Mutating a nanobody against a Burkholderiaceae TUDOR domain

The starting design was a nanobody (VHH) that lay against its target mainly through its third hypervariable loop, CDR3. The target was the hypervirulence associated protein TUDOR domain-containing protein from Burkholderiaceae, possibly just one domain of it. All structures and effects described here were computed, and none was measured by experiment.

Target sequence: MNQRLKPHDPVAWQTPQGETHGQVTRVIKHATTVRGRHVAASPEAPSYEVQSAKSGKHAVHRASALHKRSGR

Starting design: QVQLVESGGGVVQAGGSLRLSCAASGSTSSIYAMAWYRQAPGNVRRLVAAIIVKSGSTNYEDSVRGRFTISRDNAENTVSLQMNSLKPEDTAIYYCNVQDESHVYEEDDDSWGQGTQVTVSS

Backbone model:
């Protein structure tokens, strides 16, 4: 059981500054480096790069931290 | 919240060995992966080794493969880096870090510790 997200999917998530929203920018299915940080991932347990529409900042999260929105 | 303490650094001659430890405390049940990074003077911080906690799957930088071993100790809250056949090029501050099961990384949320110095003399 896992939520599968795609690039451009609208999502919300929690940050230390509160809830934010934005979209998925990248699906990560293999260990890689994102902005100098190692991201562990596998095809069975992907991670997702997201970008906040509020701040423009990027983050990486797994599906359980992301709340897919209905889009519009 | 997870607190991390690096230890085990020191001064050693080339060809020697050191074992670094990273003890995690706090909300550790949600840790997905643990990693060691290093930063030499004048260089950026780079990954050395990582381990996925549940599967035991590991990843290593090419220059340390075969010489360094990342492992998780019995307590699950401690990750070690066994460093063998040390070279002067391994001289750096070594930092550990964790990846949570849900929240991996926020830009600008740099929660690095002080690290542990490893100095390899020839």
């Amino acid at each position: 059981m896992n939520q599968r997200l795609k690039p451009h999917d609208p999502v919300a998530w929690q940050t230390p500054q509160g809830e934010t929203h934005g979209q998925v920018t990248r699906v990560i299915k293999h260990a890689t480096t994102v902005r100098g940080r190692h991201v562990a991932a596998s095809p069975e347990a992907p991670s997702y790069e997201v970008q906040s529409a509020k701040s423009g900042k990027h983050a990486v999260h797994r599906a359980s931290a992301l709340h897919k929105r209905s889009g519009r | 919240q997870v607190q991390l303490v690096e230890s085990g650094g020191g001064v050693v001659q080339a060809g020697g060995s050191l074992r670094l430890s990273c003890a995690a405390s706090g909300s550790t049940s949600s840790i997905y992966a643990m990693a060691w990074y290093r930063q030499a003077p004048g260089n950026v911080r780079r990954l050395v080794a990582a381990i996925i906690v549940k599967s035991g799957s590991t990843n290593y930088e090419d220059s340390v493969r075969g010489r360094f071993t990342i492992s998780r100790d019995n307590a699950e809250n401690t990750v070690s880096l066994q460093m063998n056949s040390l070279k002067p090029e391994d001289t750096a501050i070594y930092y550990c870090n964790v990846q949570d099961e849900s929240h991996v990384y926020e830009e600008d949320d740099d929660s690095w510790g002080q690290g542990t110095q490893v100095t390899v003399s020839s």

Residues are numbered sequentially along each chain, without an antibody numbering scheme. Binder S102, V104, Y105 and E107 formed backbone hydrogen bonds along the target stretch from H58 to R62, much as neighbouring strands pair in a sheet. Binder E106 hydrogen-bonded to target W13 and H61, while binder E101 and D108 formed salt bridges with target R62 and K57, respectively. The framework and the other loops gathered around target R37, H38 and A40. Each trial was built on, and compared with, the best design so far, called the incumbent.

In the first trial, Y32L+A50S+D109E was predicted to make binding weaker. Binder Y32 in CDR1 had rested on target A40 and R62, A50 in CDR2 on target H38, and D109 in CDR3 had only grazed target P16. The variant could not be placed reliably on the target. Losing an aromatic ring or making a packing position polar might have been costly, but the mutations could not be judged separately.

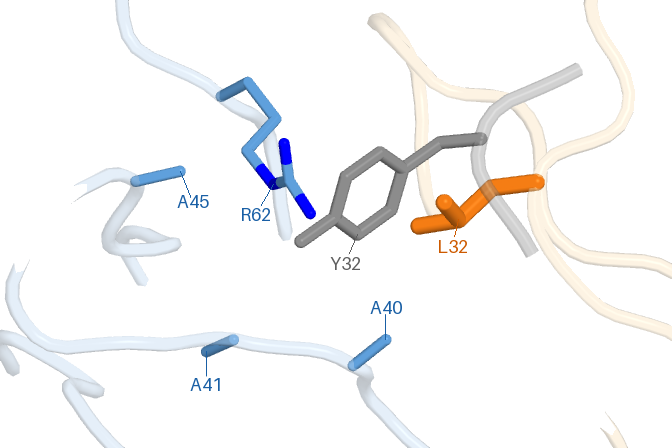
Binder Y32L near target A40 and R62, with the old side chain gray, the new one orange and target residues blue. Only one of the repeated predictions is pictured each time, with dashes for its possible hydrogen bonds; some don't hold up in repeat predictions, and the text doesn't count them.

A33M+I52T+N97D was likely a wash in predicted binding. In CDR1, the longer M33 reached target H38, whereas in CDR2 the smaller T52 gave up the isoleucine's contact with target A40. At CDR3 position 97, aspartate turned a hydrogen bond with target R37 into a salt bridge. Among other shifts, binder Q99 lost its hold on target A40 and E101 its salt bridge with target R62. Gains and losses may have cancelled, and the starting design remained the incumbent.

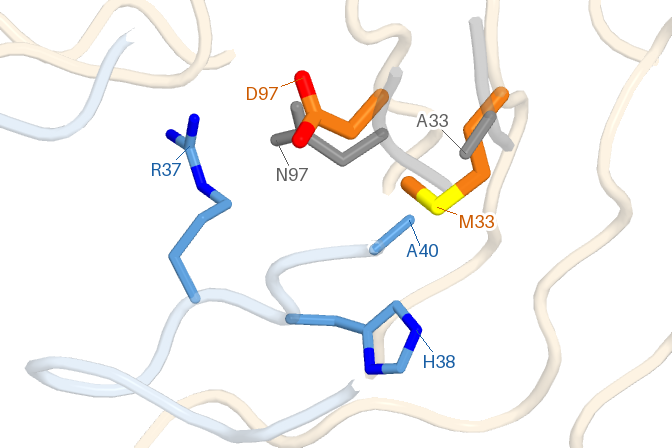
Binder N97D and A33M with target R37, H38 and A40.

For Q99R, predicted affinity was severely compromised. This CDR3 glutamine had lain against target A40 and hydrogen-bonded to its backbone, and with arginine no dependable bound structure emerged. A long, positive side chain was probably ill suited to a site flanked by target R37 and R62.

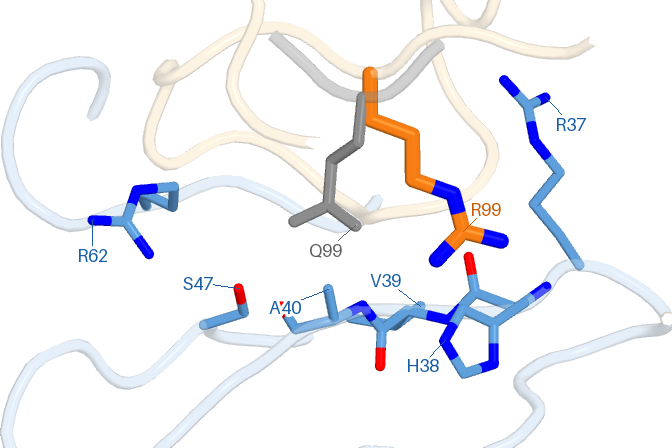
Binder Q99R, laid onto the earlier design's pose, with target R37, H38, A40 and R62.

With Q99V, the modelled complex seemed far more loosely bound. The binding arrangement was again uncertain. Valine is short, branched and unable to hydrogen-bond through its side chain, which suggested that avoiding positive charge was not enough: the position also needed reach and a polar tip.

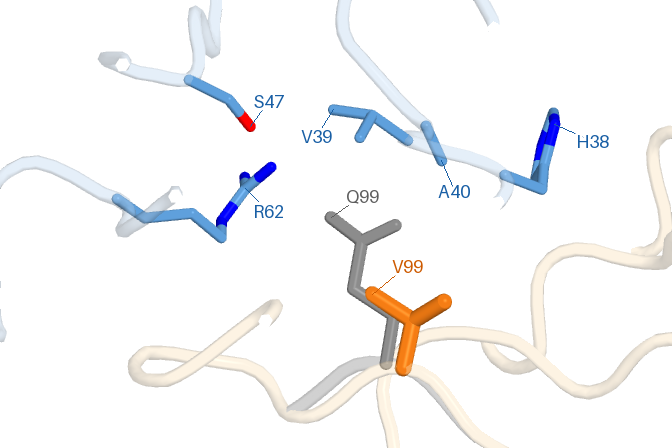
Binder Q99V with target H38, V39, A40 and R62.

S102Y was predicted to make binding much weaker. The CDR3 serine had paired its backbone with target R62 and nestled against the short helix at target S64 and A65. The tyrosine variant had no well-defined position on the target, plausibly because a ring would not fit so close to that helix.

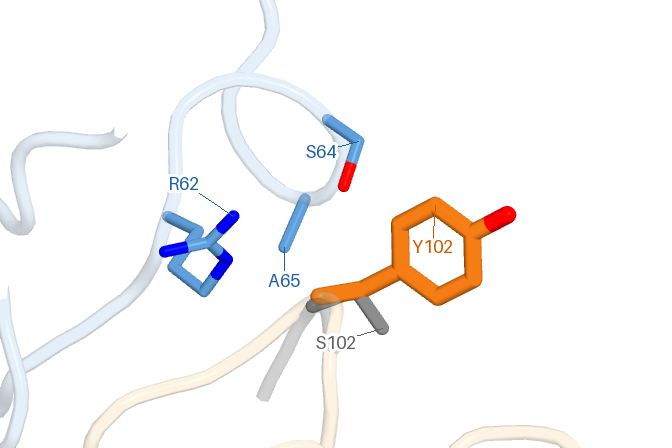
Binder S102Y, laid onto the earlier design's pose, with target R62, S64 and A65.

Y105F was likely a major improvement in predicted binding. Phenylalanine kept the tyrosine's backbone pairing with target V60 and its packing against target R37 and V60, and added contact with target V34. Binder E107 also came to lie against target R35, although E106 lost its packing on target H61. Removing the hydroxyl apparently let the ring settle better among the valines and the hydrocarbon part of the arginine. This variant became the incumbent.

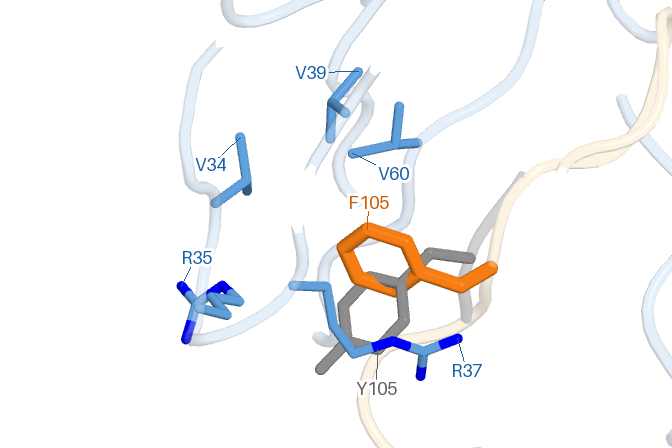
Binder Y105F with target V34, R35, R37 and V60.

Predicted affinity for E106K was heavily compromised. The CDR3 glutamate had hydrogen-bonded to target W13 and H61 and leaned on target T15, whereas lysine merely brushed target H58 and A59. A carboxylate can accept hydrogen bonds from the ring NH groups of tryptophan and histidine. Lysine, a donor, presumably could not stand in for it.

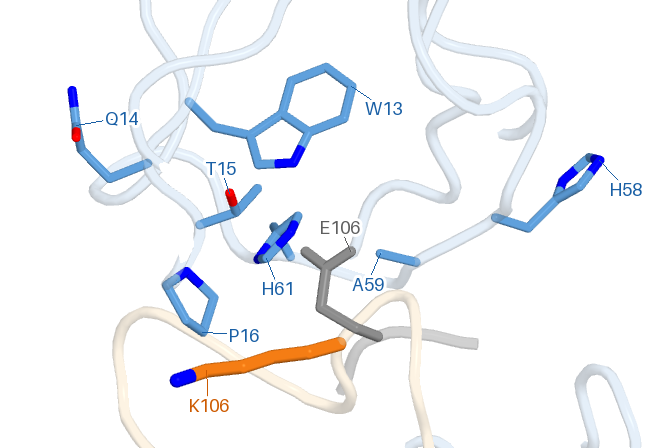
Binder E106K with target W13, T15, H58, A59 and H61.

With Q99E, the modelled complex seemed more tightly bound. In the incumbent, the glutamine had hydrogen-bonded to the backbone of target H38 and A40 and touched target V39. Glutamate kept the A40 bond and the V39 contact, engaged the H38 side chain, and formed a salt bridge with target R62, which binder E101 relinquished. Binder Y37 and the backbone of binder V98 gained hydrogen bonds to target R37, while binder I52 slipped off target A40. Glutamate probably suited the site by adding a complementary charge to nearly the same shape. Q99E joined Y105F in the incumbent.

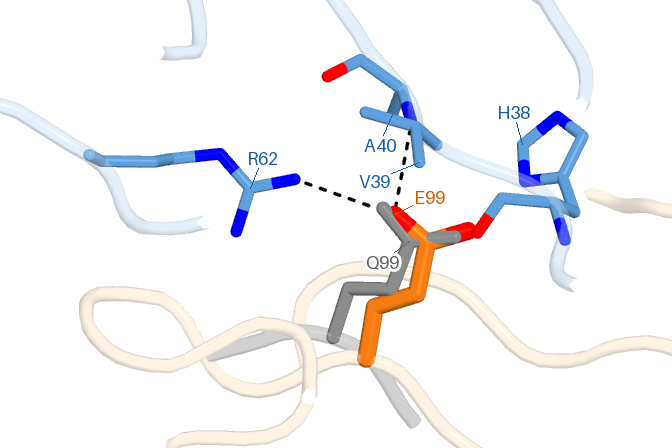
Binder Q99E with target H38, V39, A40 and R62.

The reversion F105Y was predicted to make binding weaker. Tyrosine retained the backbone pairing with target V60 but no longer packed against target V34. Binder Y37 lost its hydrogen bond to target R37, and binder E107 lost a salt bridge it had by then formed with target R35. The hydroxyl thus seemed to disturb the ring's neighbours as well, and F105 stayed.

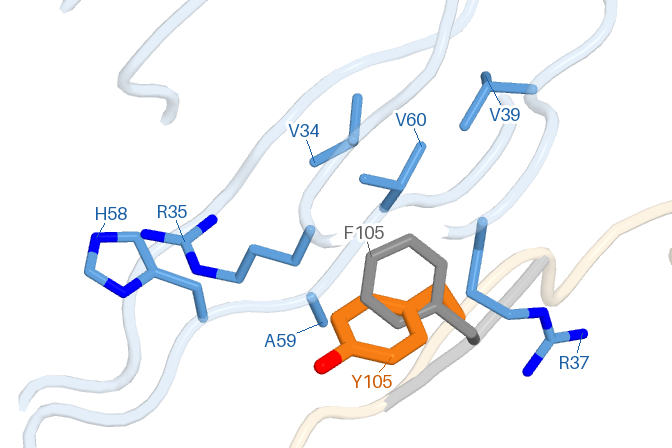
Binder F105Y with target V34, R35, R37 and V60.

S102F was likely a serious setback for predicted binding. The backbone still paired with target R62, but the serine's hydrogen bond to target S64 gave way to simple packing. Farther off, binder Y37 and V98 lost their hydrogen bonds to target R37. Since both aromatic residues had fared badly here, bulk beside the helix was the probable problem, perhaps compounded by loss of the serine hydroxyl.

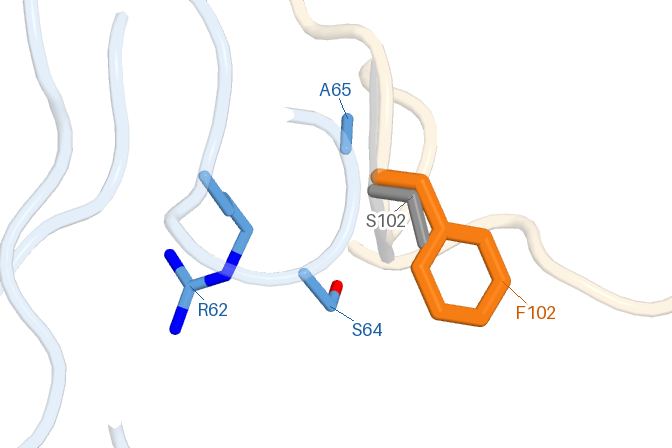
Binder S102F with target R62, S64 and A65.

For E99Q+F105Y+E107D, predicted affinity was badly compromised. Q99 retained hydrogen bonds to the target backbone but lacked the salt bridge with target R62. Y105 touched target V34 and hydrogen-bonded to its backbone. The shorter D107 still paired with target H58 but no longer reached target R35 or K57, and binder Y37 and V98 let go of target R37. Both reversions had been the poorer choice in single comparisons, so the cost of E107D itself remained unknown.

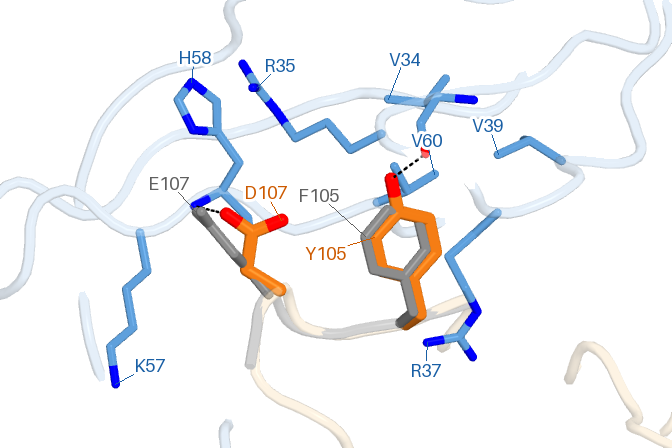
Binder F105Y and E107D with target V34, R35, K57, H58 and V60.

With D108E+D109Y+D110P, near the end of CDR3, the modelled complex seemed more tightly bound. E108 exchanged the aspartate's salt bridge with target K57 for packing against that lysine and a hydrogen bond to target S55. Where D109 had touched only target P16, Y109 spread across target T15, P16 and Q17. P110 had no lasting contact, surrendering a salt bridge that D110 had made with target R37 in the incumbent. Broader packing may have outweighed the lost charge pairs, though no single mutation could be credited from this trial. All three were carried into the new incumbent.

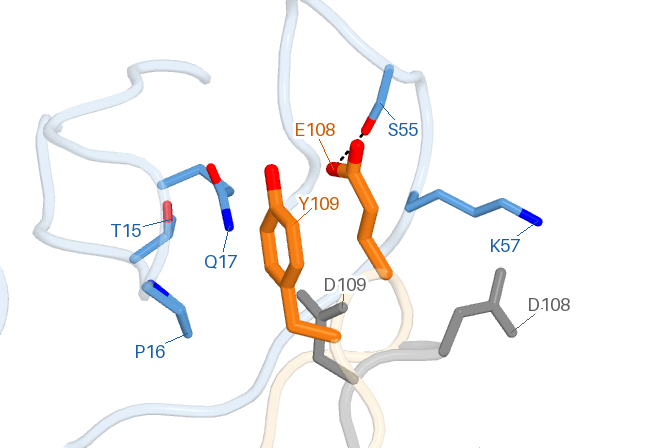
Binder D109Y and D108E with target T15, P16, Q17, S55 and K57.

On this background, F105Y was predicted to make binding weaker. Tyrosine hydrogen-bonded to the backbone of target V34 but lost the packing against that residue, and binder E107 again lost its salt bridge with target R35. Even a hydroxyl with a partner apparently did not repay the disturbance, so phenylalanine was retained.

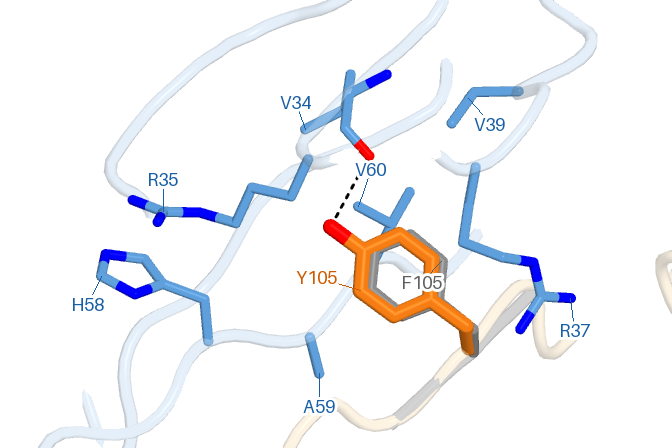
Binder F105Y with target V34, R35, R37 and V60.

E99Y was likely a severe setback for predicted binding. The glutamate had tied together target H38, V39, A40 and R62, and the tyrosine variant yielded no trustworthy model of the complex. Together with arginine and valine, this pointed to a site that wanted the size and hydrogen-bonding ability of glutamine or glutamate, preferably with the negative charge.

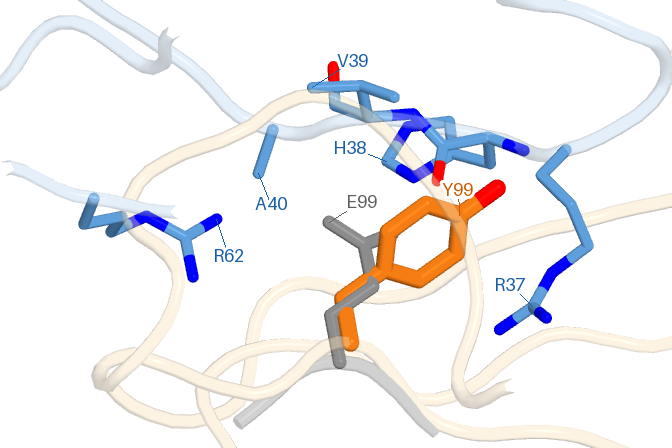
Binder E99Y, laid onto the earlier design's pose, with target H38, V39, A40 and R62.

Predicted affinity for Y109H was compromised. Histidine kept contact with target P16 and Q17 but fell short of target T15. The smaller, more polar ring probably covered this loop less well, which supported a real contribution from the tyrosine. Y109 stayed.

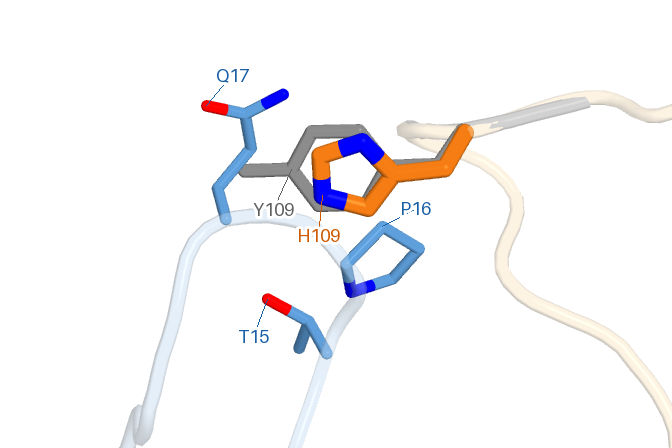
Binder Y109H with target T15, P16 and Q17.

With E108Q, the modelled complex seemed about as tightly bound. Glutamine preserved both the hydrogen bond to target S55 and the packing against target K57, while binder E107 added packing on target R35. Despite the nearby lysine, negative charge appeared dispensable at position 108. The incumbent kept E108.

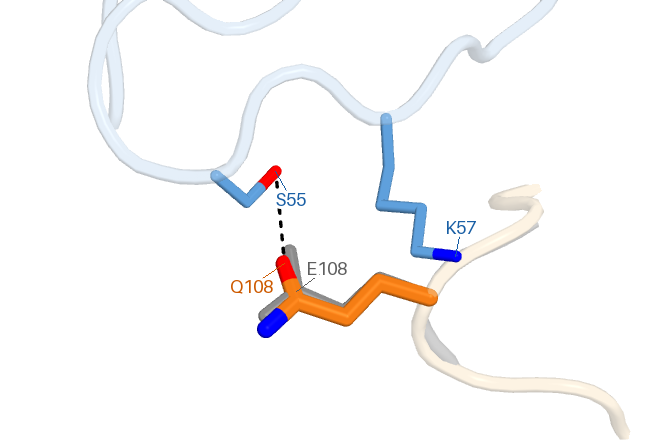
Binder E108Q with target S55 and K57.

E107K was predicted to make binding much weaker. The glutamate had formed a salt bridge with target R35, lain against target K57 and H58, and hydrogen-bonded to the H58 backbone. Lysine held no consistent contact, losing even the backbone pairing, and new packing of binder V104 and F105 on target V39 did not compensate. Repulsion from target R35 and K57 probably pushed this part of the loop away.

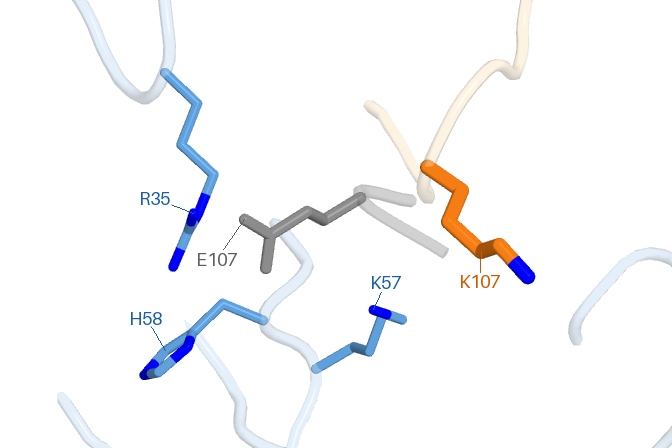
Binder E107K with target R35, K57 and H58.

A33V+I52V+V104D was likely a large setback for predicted binding. Binder A33 and I52 had only skimmed target H38 and A40, whereas V104 in CDR3 had paired with the backbone of target V60 and packed against target V60 and R62. No convincing bound arrangement was found for the variant. A charge at the closely packed position 104 was the natural suspect, but that mutation was never tested alone.

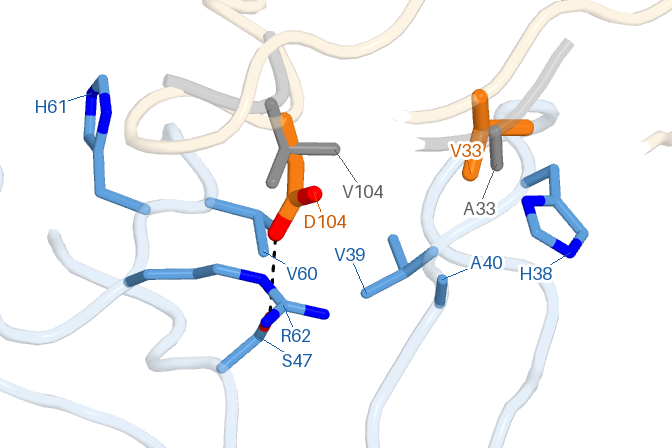
Binder V104D and A33V with target H38, A40, V60 and R62.

The best design overall was therefore the starting nanobody with Q99E+Y105F+D108E+D109Y+D110P, all in CDR3. It was predicted to bind far better than the start, and its interface was modelled with confidence.

Final design: QVQLVESGGGVVQAGGSLRLSCAASGSTSSIYAMAWYRQAPGNVRRLVAAIIVKSGSTNYEDSVRGRFTISRDNAENTVSLQMNSLKPEDTAIYYCNVEDESHVFEEEYPSWGQGTQVTVSS

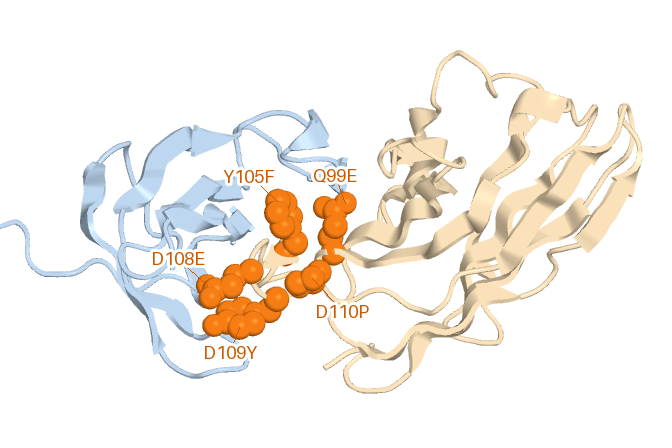
The whole final complex, with the target pale blue, the binder pale orange and the side chains that differ from the start as orange spheres.

For this target, the predictions favored a CDR3 that paired its backbone with target H58, V60 and R62, supported by framework contacts on target R37 and H38. They favored glutamate at three binder positions: 99, facing target H38, A40 and R62; 106, facing target W13 and H61; and 107, facing target R35 and K57. Position 102 did best with the small serine beside target S64, position 105 with phenylalanine against target V34, R37 and V60, and position 109 with tyrosine across target T15 to Q17. Position 108 accepted either glutamate or glutamine beside target S55.

The predictions argued against positive charge at binder positions 99, 106 and 107, valine or tyrosine at 99, a bulky ring at 102, and a ring hydroxyl at 105. Keeping binder Y32, A50 and V104 also looked prudent, although the evidence for those came only from combined mutations.